Engineer: The target is a DUF968 domain-containing protein, with this sequence: MRKADKSHMNRIAEIGCILCDHLGYGRTPAHLHHIREGQGMSQRASNFLVVPLCPEHHQGNSGVHGLGEKGFYTRYKLSELDLLAMTIEKLYDNIR

The starting binder is an antibody Fv, numbered sequentially along each chain: VH: EVQLQESGPSLVKPSQTLSLTCSVTGVSITLKYGNWIRKFPGNKFEYMGYISFREDTNYNPSLKSRISFTRDTSKNQFYLKLNSVTTEDTATYYCAIKRPNIWGAGTTVTVSS VL: DVVMTQSPVSLPVSLGDQASISCRSSQSLVDSYGEILLHWFLQKPGQSPKLLIYKASNRYSGVPDRFSGSGSGTDFTFKISRVEAEDLGVYFCFQQLQLPLTFGGGTKLEIK

Predicted starting complex, target first:
Amino acid sequence: MRKADKSHMNRIAEIGCILCDHLGYGRTPAHLHHIREGQGMSQRASNFLVVPLCPEHHQGNSGVHGLGEKGFYTRYKLSELDLLAMTIEKLYDNIR
Amino acid sequence: EVQLQESGPSLVKPSQTLSLTCSVTGVSITLKYGNWIRKFPGNKFEYMGYISFREDTNYNPSLKSRISFTRDTSKNQFYLKLNSVTTEDTATYYCAIKRPNIWGAGTTVTVSS
Amino acid sequence: DVVMTQSPVSLPVSLGDQASISCRSSQSLVDSYGEILLHWFLQKPGQSPKLLIYKASNRYSGVPDRFSGSGSGTDFTFKISRVEAEDLGVYFCFQQLQLPLTFGGGTKLEIK
Repeated sequence: MRKADKSHMNRIAEIGCILCDHLGYGRTPAHLHHIREGQGMSQRASNFLVVPLCPEHHQGNSGVHGLGEKGFYTRYKLSELDLLAMTIEKLYDNIR
Repeated sequence: EVQLQESGPSLVKPSQTLSLTCSVTGVSITLKYGNWIRKFPGNKFEYMGYISFREDTNYNPSLKSRISFTRDTSKNQFYLKLNSVTTEDTATYYCAIKRPNIWGAGTTVTVSS
Repeated sequence: DVVMTQSPVSLPVSLGDQASISCRSSQSLVDSYGEILLHWFLQKPGQSPKLLIYKASNRYSGVPDRFSGSGSGTDFTFKISRVEAEDLGVYFCFQQLQLPLTFGGGTKLEIK
């Protein structure tokens, strides 16, 4: 893993779950989810295409993996690219 | 620190349009839902609806023909218009973000002749 | 609309007492994935409402552990194990399952 990749991923992890933040539940510990939106079947996402999600929102029944892309959008009105946009915005807003 | 502040007239005459502004500081509204809620005398809250970051709106059916929401990301503001007010619209009006968890302190609007 | 019925309307207490507030909804607040979309807020005079408990039983960040919530379906309870002066105000339950979002009528916690 490149030094720039690790630095970026560490900064993203420090944000906490971006979905909990959007929902107003405060900061919660997060793991990194590589987004698949816009990727081909055999493609691998860049280490810059990551969003921070808590275990429940990542792997749980109400999360990205549990609901799948369509179910996640139905429940939250959010796509993975929306989550990425929110993550990027948070990097710039929270730093200052 | 994230803060929301409602502003607008404190007194509006019946049949007029109530216009309120929600000014947000400490966070960008670009990817936030804007919510409007009002509290009537007697501690009764009414959710008025939201405007999404894609500018899709959802209005409480009780208000749908009279209400509209807009926003301006360059000013970091949400807006409420409520047409044809009556004395029954006298309430404290709140804006809120984060679905909603972060609220302004509210602004009291009296509708009276 | 989902009707939210909250009791009591007024709850006079002495400092250090336990307080208990009931909220009942006209329909289940459990979604198809088992999430309970019922929340509790406190509003003090002249201040914004503040979230205390989300999804029936989860304390919001920074909320003391003397505050708790429980329940599922249509019956929910909010408790303060030892009331402090800073806890006084009006408590509201709030459902987020169905639009329009709806609130209970409030419970004023006050010193007797």

Where does it sit?

Analyst: The heavy chain meets the target's helical residues Asp21 to Leu23 and the stretch from Lys77 to Lys90. The light chain lies against target loop residues Tyr25 and Ser62 and reaches Leu67 and Arg75. All structures and binding outcomes here are computed predictions, not measurements.

Engineer: The first trial changes heavy-chain leucine 31 to asparagine, tyrosine 33 to serine and lysine 98 to aspartate. The leucine rests on target Ala85, Met86 and Glu89, and the tyrosine on His22. The lysine touches target Gly24 and pairs with Asp21, near Lys90. Does this variant outperform the starting design, our reference?

Analyst: No, it is predicted to underperform badly, with no reliable placement on the target. Losing nonpolar contact and pointing an acid at target Asp21 could both hurt, but their effects can't be separated.

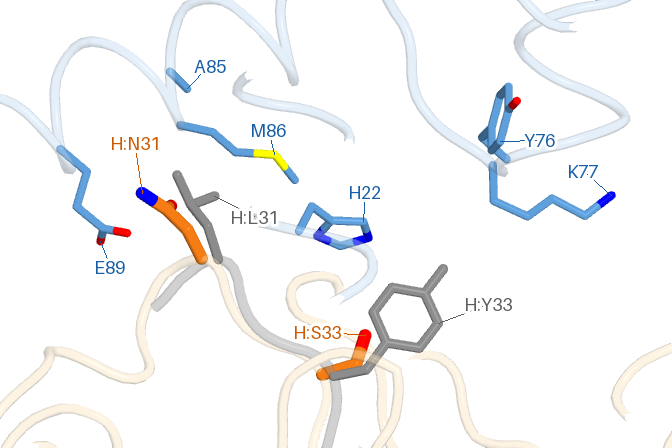
Heavy-chain leucine 31 to asparagine and tyrosine 33 to serine are overlaid on the earlier pose, with old side chains gray, new ones orange, and target His22, Tyr76, Lys77, Ala85, Met86 and Glu89 blue. These views use one predicted model apiece and draw its polar contacts as dashes; only those that persist from model to model count as bonds in the text.

Engineer: Take heavy-chain tyrosine 33 to aspartate with light-chain glutamate 35 to aspartate. The tyrosine touches target His22, while the glutamate touches Ser62 and forms a salt bridge with Arg75, close to Glu56. Tell me whether this affects binding.

Analyst: It seems to: predicted binding improves, and this becomes the reference. Light-chain Asp35 keeps the bridge and hydrogen-bonds to target Ser62, though it remains near Glu56. Heavy-chain Asp33 makes no lasting contact, and heavy-chain Leu31 slips off target Glu89. The shorter light-chain acid may fit better, but either mutation could be responsible.

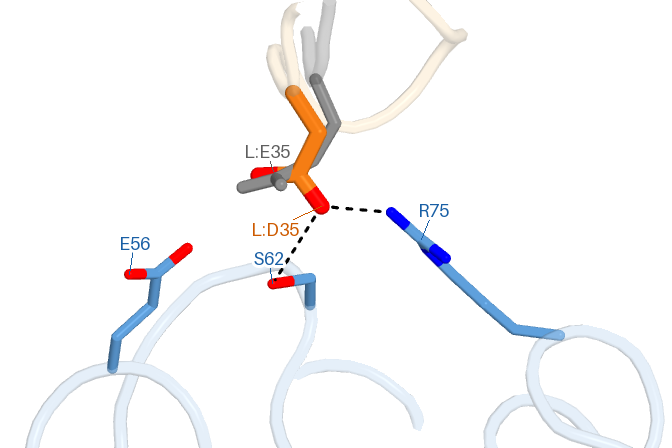
Light-chain glutamate 35 to aspartate is shown with target Glu56, Ser62 and Arg75.

Engineer: Heavy-chain Arg54 pairs with target Asp82 and hydrogen-bonds to the Lys77 backbone, and light-chain Tyr54 leans on target Tyr25. Does heavy-chain arginine 54 to lysine, with light-chain tyrosine 54 to phenylalanine, push affinity up or down?

Analyst: Neither direction, by the prediction, so the reference stays. Lysine loses the backbone bond but keeps the salt bridge, and phenylalanine still meets target Tyr25. That suggests the charge and the ring matter more than the backbone bond or the hydroxyl.

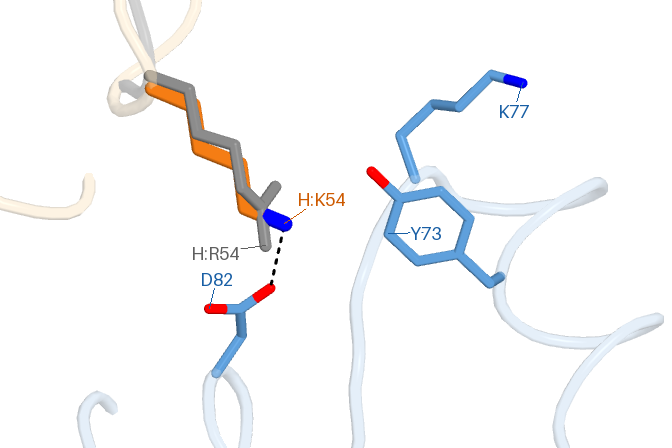
Heavy-chain arginine 54 to lysine is shown with target Tyr73, Lys77 and Asp82.

Engineer: Assess heavy-chain leucine 31 to aspartate and asparagine 101 to histidine, plus light-chain leucine 37 to tyrosine. Heavy-chain Leu31 covers target Ala85 and Met86, the asparagine hydrogen-bonds to the target's Gly24 backbone, and light-chain Leu37 has no stable partner.

Analyst: It is expected to lose a great deal of affinity, and no dependable pose emerges. An acid on a nonpolar patch near target Glu89 is a plausible cause, although either larger ring might also crowd the interface.

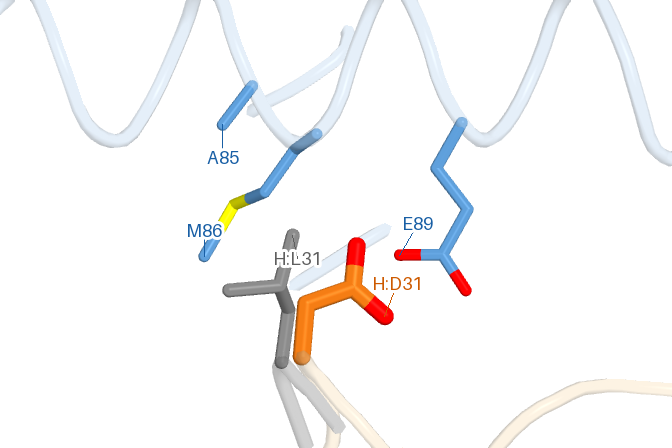
Heavy-chain leucine 31 to aspartate is shown with target Ala85, Met86 and Glu89.

Engineer: What are light-chain aspartate 31 to asparagine and aspartate 35 to serine likely to do to binding? Both acids pair with target Arg75, and the latter also bonds to Ser62.

Analyst: Diminish it sharply, the prediction says, leaving the pose uncertain. Both replacements can hydrogen-bond but neither is charged, so target Arg75 probably needs a negative partner. Whether one acid would suffice remains open.

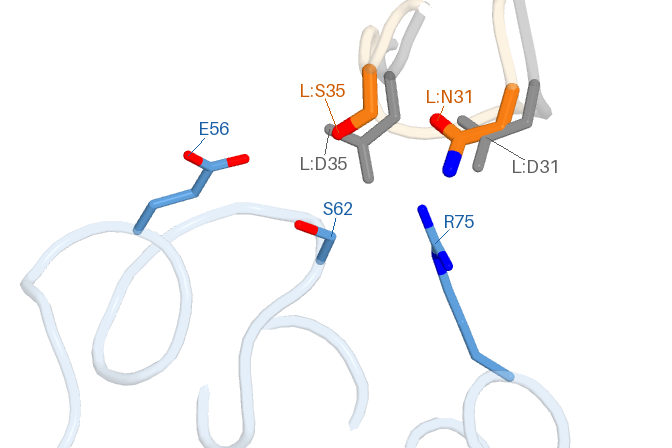
Light-chain aspartate 31 to asparagine and aspartate 35 to serine are overlaid on the earlier pose beside target Glu56, Ser62 and Arg75.

Engineer: Next come heavy-chain serine 52 to aspartate and light-chain serine 32 to lysine. Neither serine consistently touches the target. Is it fair to say this variant outperforms the reference?

Analyst: Yes, it is predicted to, and both mutations carry forward. Heavy-chain Asp52 forms a salt bridge with target Lys77, and heavy-chain Leu31 regains target Glu89. Light-chain Lys32 finds no steady partner. The added charge pair is an appealing explanation, though it isn't tested alone.

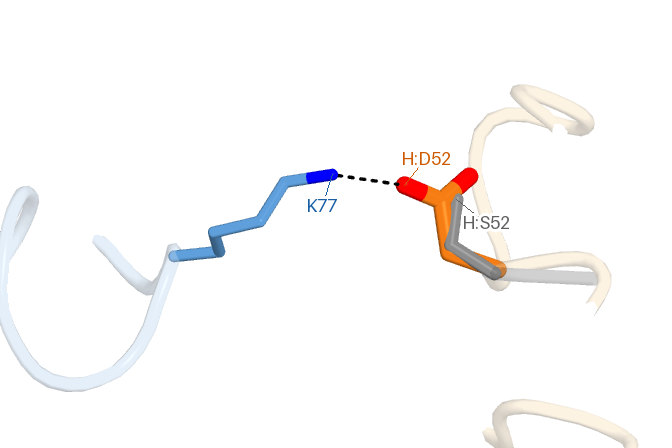
Heavy-chain serine 52 to aspartate is shown with target Lys77.

Engineer: Consider heavy-chain phenylalanine 53 to arginine, with light-chain tyrosine 33 to threonine and lysine 55 to valine. On the target, the phenylalanine lies against Leu78, Asp82 and Met86, the tyrosine touches Leu67, and the lysine touches Tyr25 while pairing with Glu56. Is binding affected?

Analyst: It seems so: computed binding weakens, and the reference holds. Heavy-chain Arg53 pairs with target Asp82 and takes over the Lys77 backbone bond from heavy-chain Arg54, which now bonds to target Tyr73. The threonine meets target Ser62, and the valine keeps Tyr25 but loses Glu56. The new polar contacts may not repay the lost nonpolar packing and Glu56 bridge.

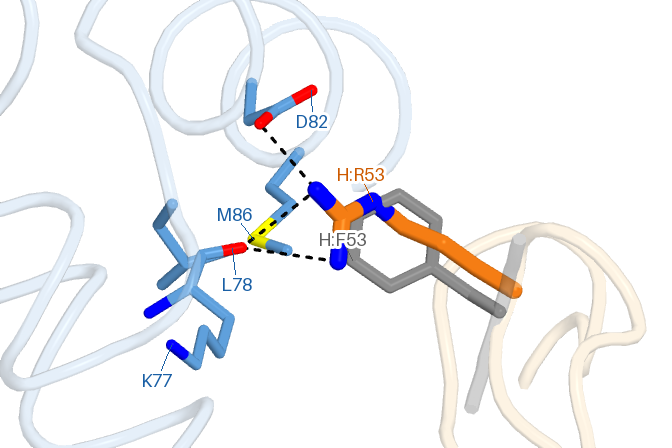
Heavy-chain phenylalanine 53 to arginine is shown with target Lys77, Leu78, Asp82 and Met86.

Engineer: Heavy-chain Asn101 sits against target Gly24. Does asparagine 101 to tryptophan, alone, move affinity up or down?

Analyst: Far down, in the prediction, with no trustworthy pose. Glycine has no side chain, so this position lies right against the target's backbone, probably with too little room for tryptophan.

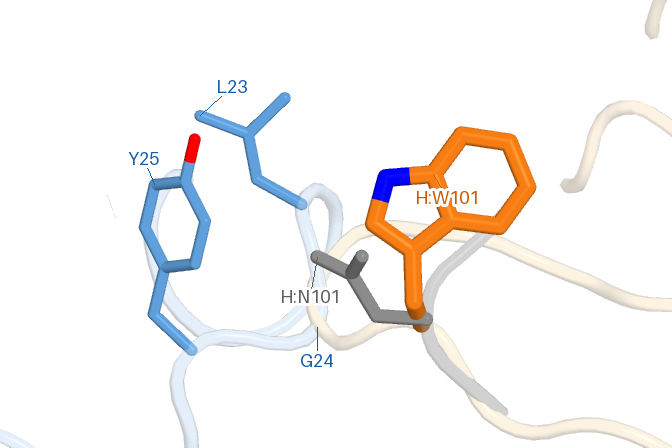
Heavy-chain asparagine 101 to tryptophan is overlaid on the earlier pose beside target Leu23, Gly24 and Tyr25.

Engineer: Assess heavy-chain arginine 99 to phenylalanine. The arginine touches target Leu23 and hydrogen-bonds to His22 and the Tyr76 backbone.

Analyst: It is expected to gain affinity, and it becomes the reference. Phenylalanine gives up the hydrogen bonds and only grazes target Leu23, so the contacts don't explain the gain. Perhaps arginine pays more for shedding water than its bonds return.

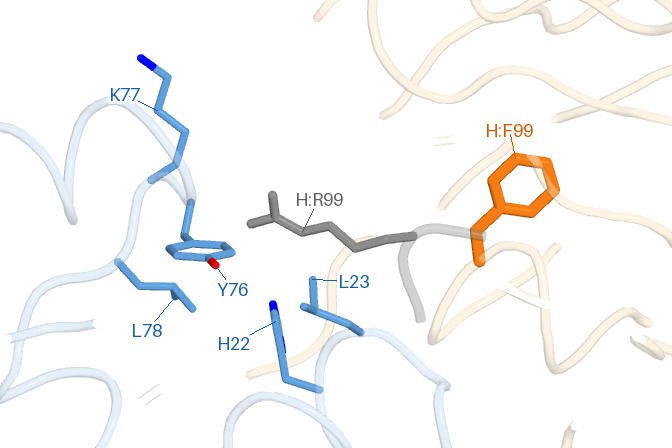
Heavy-chain arginine 99 to phenylalanine is shown with target His22, Leu23, Tyr76, Lys77 and Leu78.

Engineer: What is heavy-chain serine 28 to asparagine likely to do alongside light-chain tyrosine 33 to threonine and tyrosine 60 to leucine? The serine brushes target Glu89. Light-chain Tyr33 now touches target Asn61, Ser62 and Leu67, and light-chain Tyr60 covers target Tyr25 and Gly26.

Analyst: Enhance binding, as modelled, and all three join the reference. On the target, the asparagine still skims Glu89, the threonine keeps Asn61 and Ser62, and the leucine keeps Tyr25. No contact is added, so the cause is unclear. The same threonine appears in the earlier weakened variant, which shows how little a group's outcome says about one member.

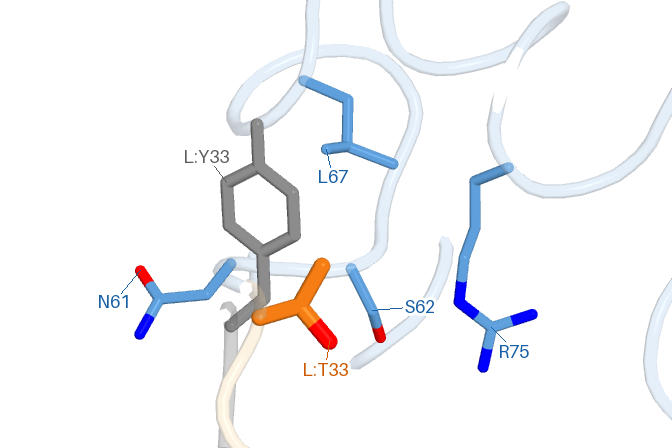
Light-chain tyrosine 33 to threonine is shown with target Asn61, Ser62, Leu67 and Arg75.

Engineer: Heavy-chain Arg54 still engages target Asp82 and the Lys77 backbone. Does arginine 54 to phenylalanine outperform the reference?

Analyst: No, it is predicted to fall far short, and its placement is unresolved. Lysine is tolerated here and keeps the bridge to target Asp82, so the missing positive charge is the likely reason.

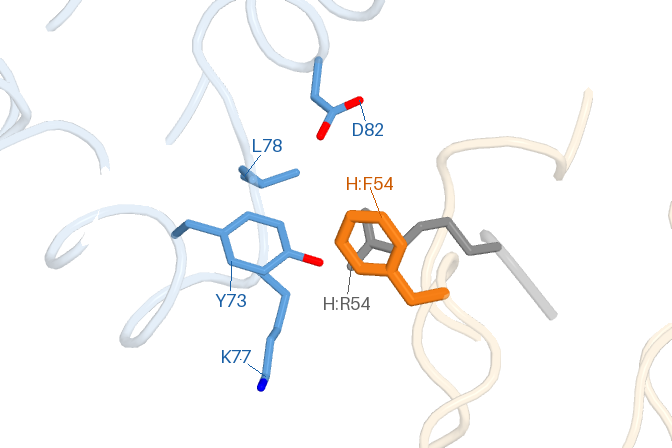
Heavy-chain arginine 54 to phenylalanine is shown with target Tyr73, Lys77, Leu78 and Asp82.

Engineer: Tell me whether heavy-chain arginine 54 to methionine with light-chain threonine 33 to arginine affects binding. The original arginine has those same partners, and the threonine rests on target Asn61 and Ser62.

Analyst: It appears to: predicted binding weakens greatly, without a settled pose. Methionine is long and flexible but neutral, which fits a need for charge opposite target Asp82. The new light-chain arginine may also hurt, perhaps by repelling target Arg75.

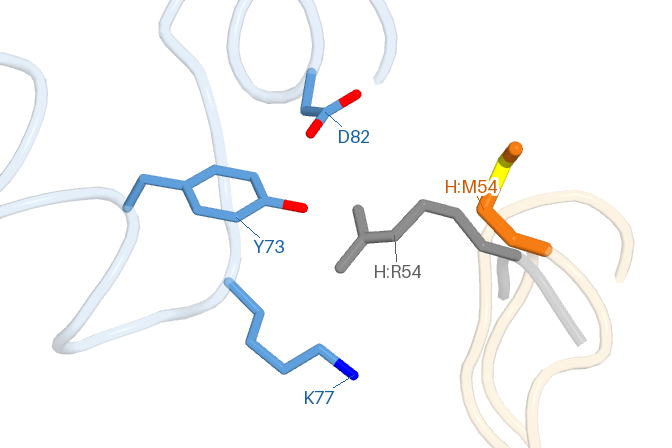
Heavy-chain arginine 54 to methionine is overlaid on the earlier pose beside target Tyr73, Lys77 and Asp82.

Engineer: Heavy-chain phenylalanine 99 to arginine and light-chain threonine 33 to tyrosine restore two starting residues. The phenylalanine just reaches target Leu23, and the threonine meets Asn61 and Ser62. Does affinity go up or down?

Analyst: Down, by a large computed margin. Yet the arginine recovers target His22, Leu23 and the Tyr76 backbone, and the tyrosine lies on Leu67 and Arg75. Heavy-chain Lys98 gains target Gly24, while heavy-chain Leu31 loses target Glu89. The drop agrees with the earlier preference for phenylalanine, though tyrosine may share the blame. A richer set of contacts need not mean better predicted binding.

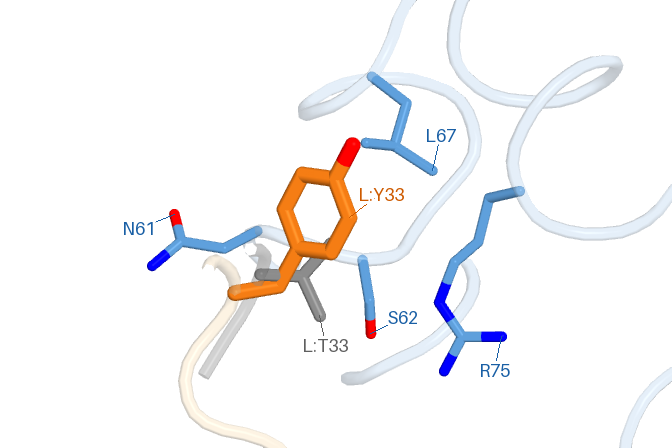
Light-chain threonine 33 to tyrosine is shown with target Asn61, Ser62, Leu67 and Arg75.

Engineer: Assess heavy-chain valine 27 to tyrosine with light-chain lysine 55 to phenylalanine. The valine has no regular target contact, while the lysine lies along target Tyr25 and pairs with Glu56.

Analyst: It is expected to lose much of its affinity, and no convincing pose remains. Phenylalanine would leave target Glu56 without its partner near light-chain Asp35, another acid. The bulky tyrosine could also disturb its own loop.

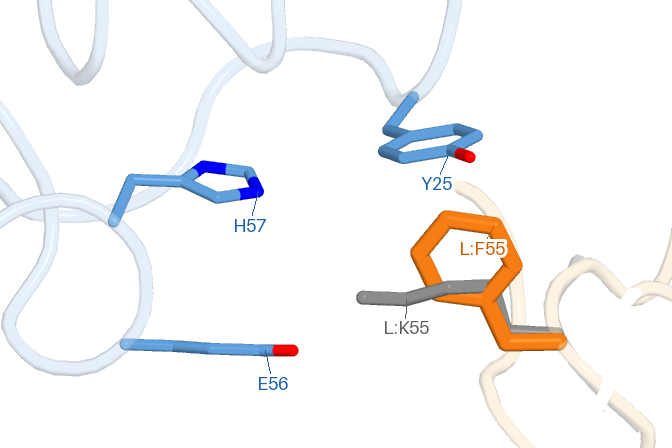
Light-chain lysine 55 to phenylalanine is overlaid on the earlier pose beside target Tyr25, Glu56 and His57.

Engineer: What's heavy-chain phenylalanine 99 to leucine likely to do? The ring makes only glancing contact with target Leu23.

Analyst: Likely nothing: predicted binding is on par, and phenylalanine stays. Leucine touches target Leu23 just as lightly, suggesting that this position suits a nonpolar side chain, with or without a ring.

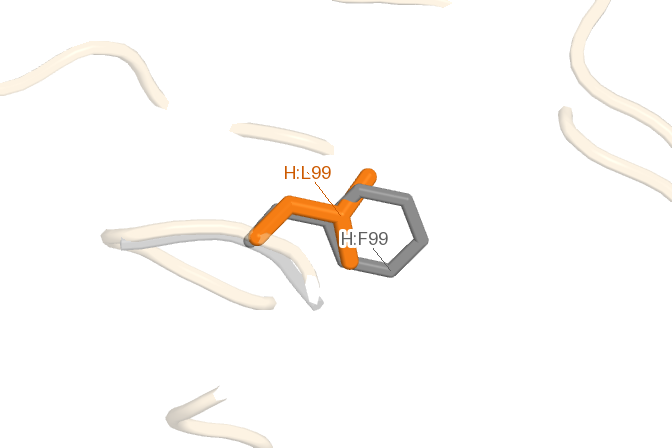
Heavy-chain phenylalanine 99 to leucine is shown, with no target residue close enough to draw.

Engineer: Which design is best overall?

Analyst: The current reference, which is predicted to bind far better than the start and has a confidently modelled interface. It carries heavy-chain Asn28, Asp33, Asp52 and Phe99, and light-chain Lys32, Thr33, Asp35 and Leu60: VH: EVQLQESGPSLVKPSQTLSLTCSVTGVNITLKDGNWIRKFPGNKFEYMGYIDFREDTNYNPSLKSRISFTRDTSKNQFYLKLNSVTTEDTATYYCAIKFPNIWGAGTTVTVSS VL: DVVMTQSPVSLPVSLGDQASISCRSSQSLVDKTGDILLHWFLQKPGQSPKLLIYKASNRLSGVPDRFSGSGSGTDFTFKISRVEAEDLGVYFCFQQLQLPLTFGGGTKLEIK

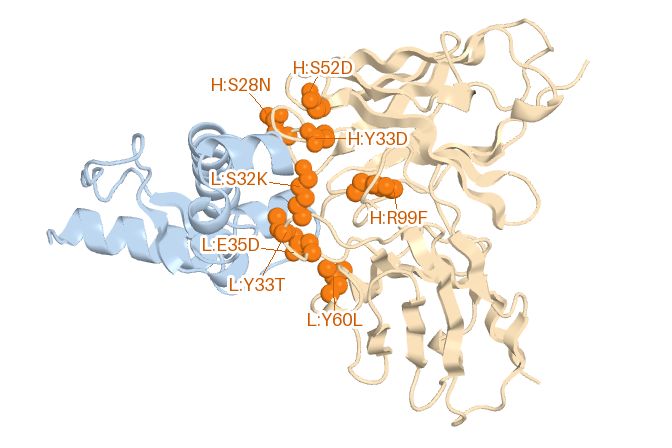
The final complex shows the target in pale blue, the binder in pale orange, and side chains that differ from the start as orange spheres.

Engineer: What does this target want from a binder?

Analyst: The predictions favor matched charges. The best evidence is for a positive side chain at heavy-chain 54, facing target Asp82, and negative charge at light-chain 31 and 35, facing target Arg75. Heavy-chain Lys32 and Lys98 and light-chain Lys55 pair with target Glu89, Asp21 and Glu56 respectively, though none is tested alone. The bridge from heavy-chain Asp52 is less certain, since it isn't among the final contacts.

They also favor nonpolar side chains at heavy-chain 31 and 53 around target Met86, and aromatic or nonpolar ones at light-chain 54 and 60 against target Tyr25. Heavy-chain 99 suits phenylalanine or leucine, and heavy-chain 101 a compact residue such as asparagine. Light-chain Thr33 fits beside target Asn61 and Ser62, although its own contribution is unresolved. The predictions argue against neutralizing the charge pairs, putting charges on the nonpolar patch, crowding target Gly24, or keeping arginine at heavy-chain 99 for its hydrogen bonds.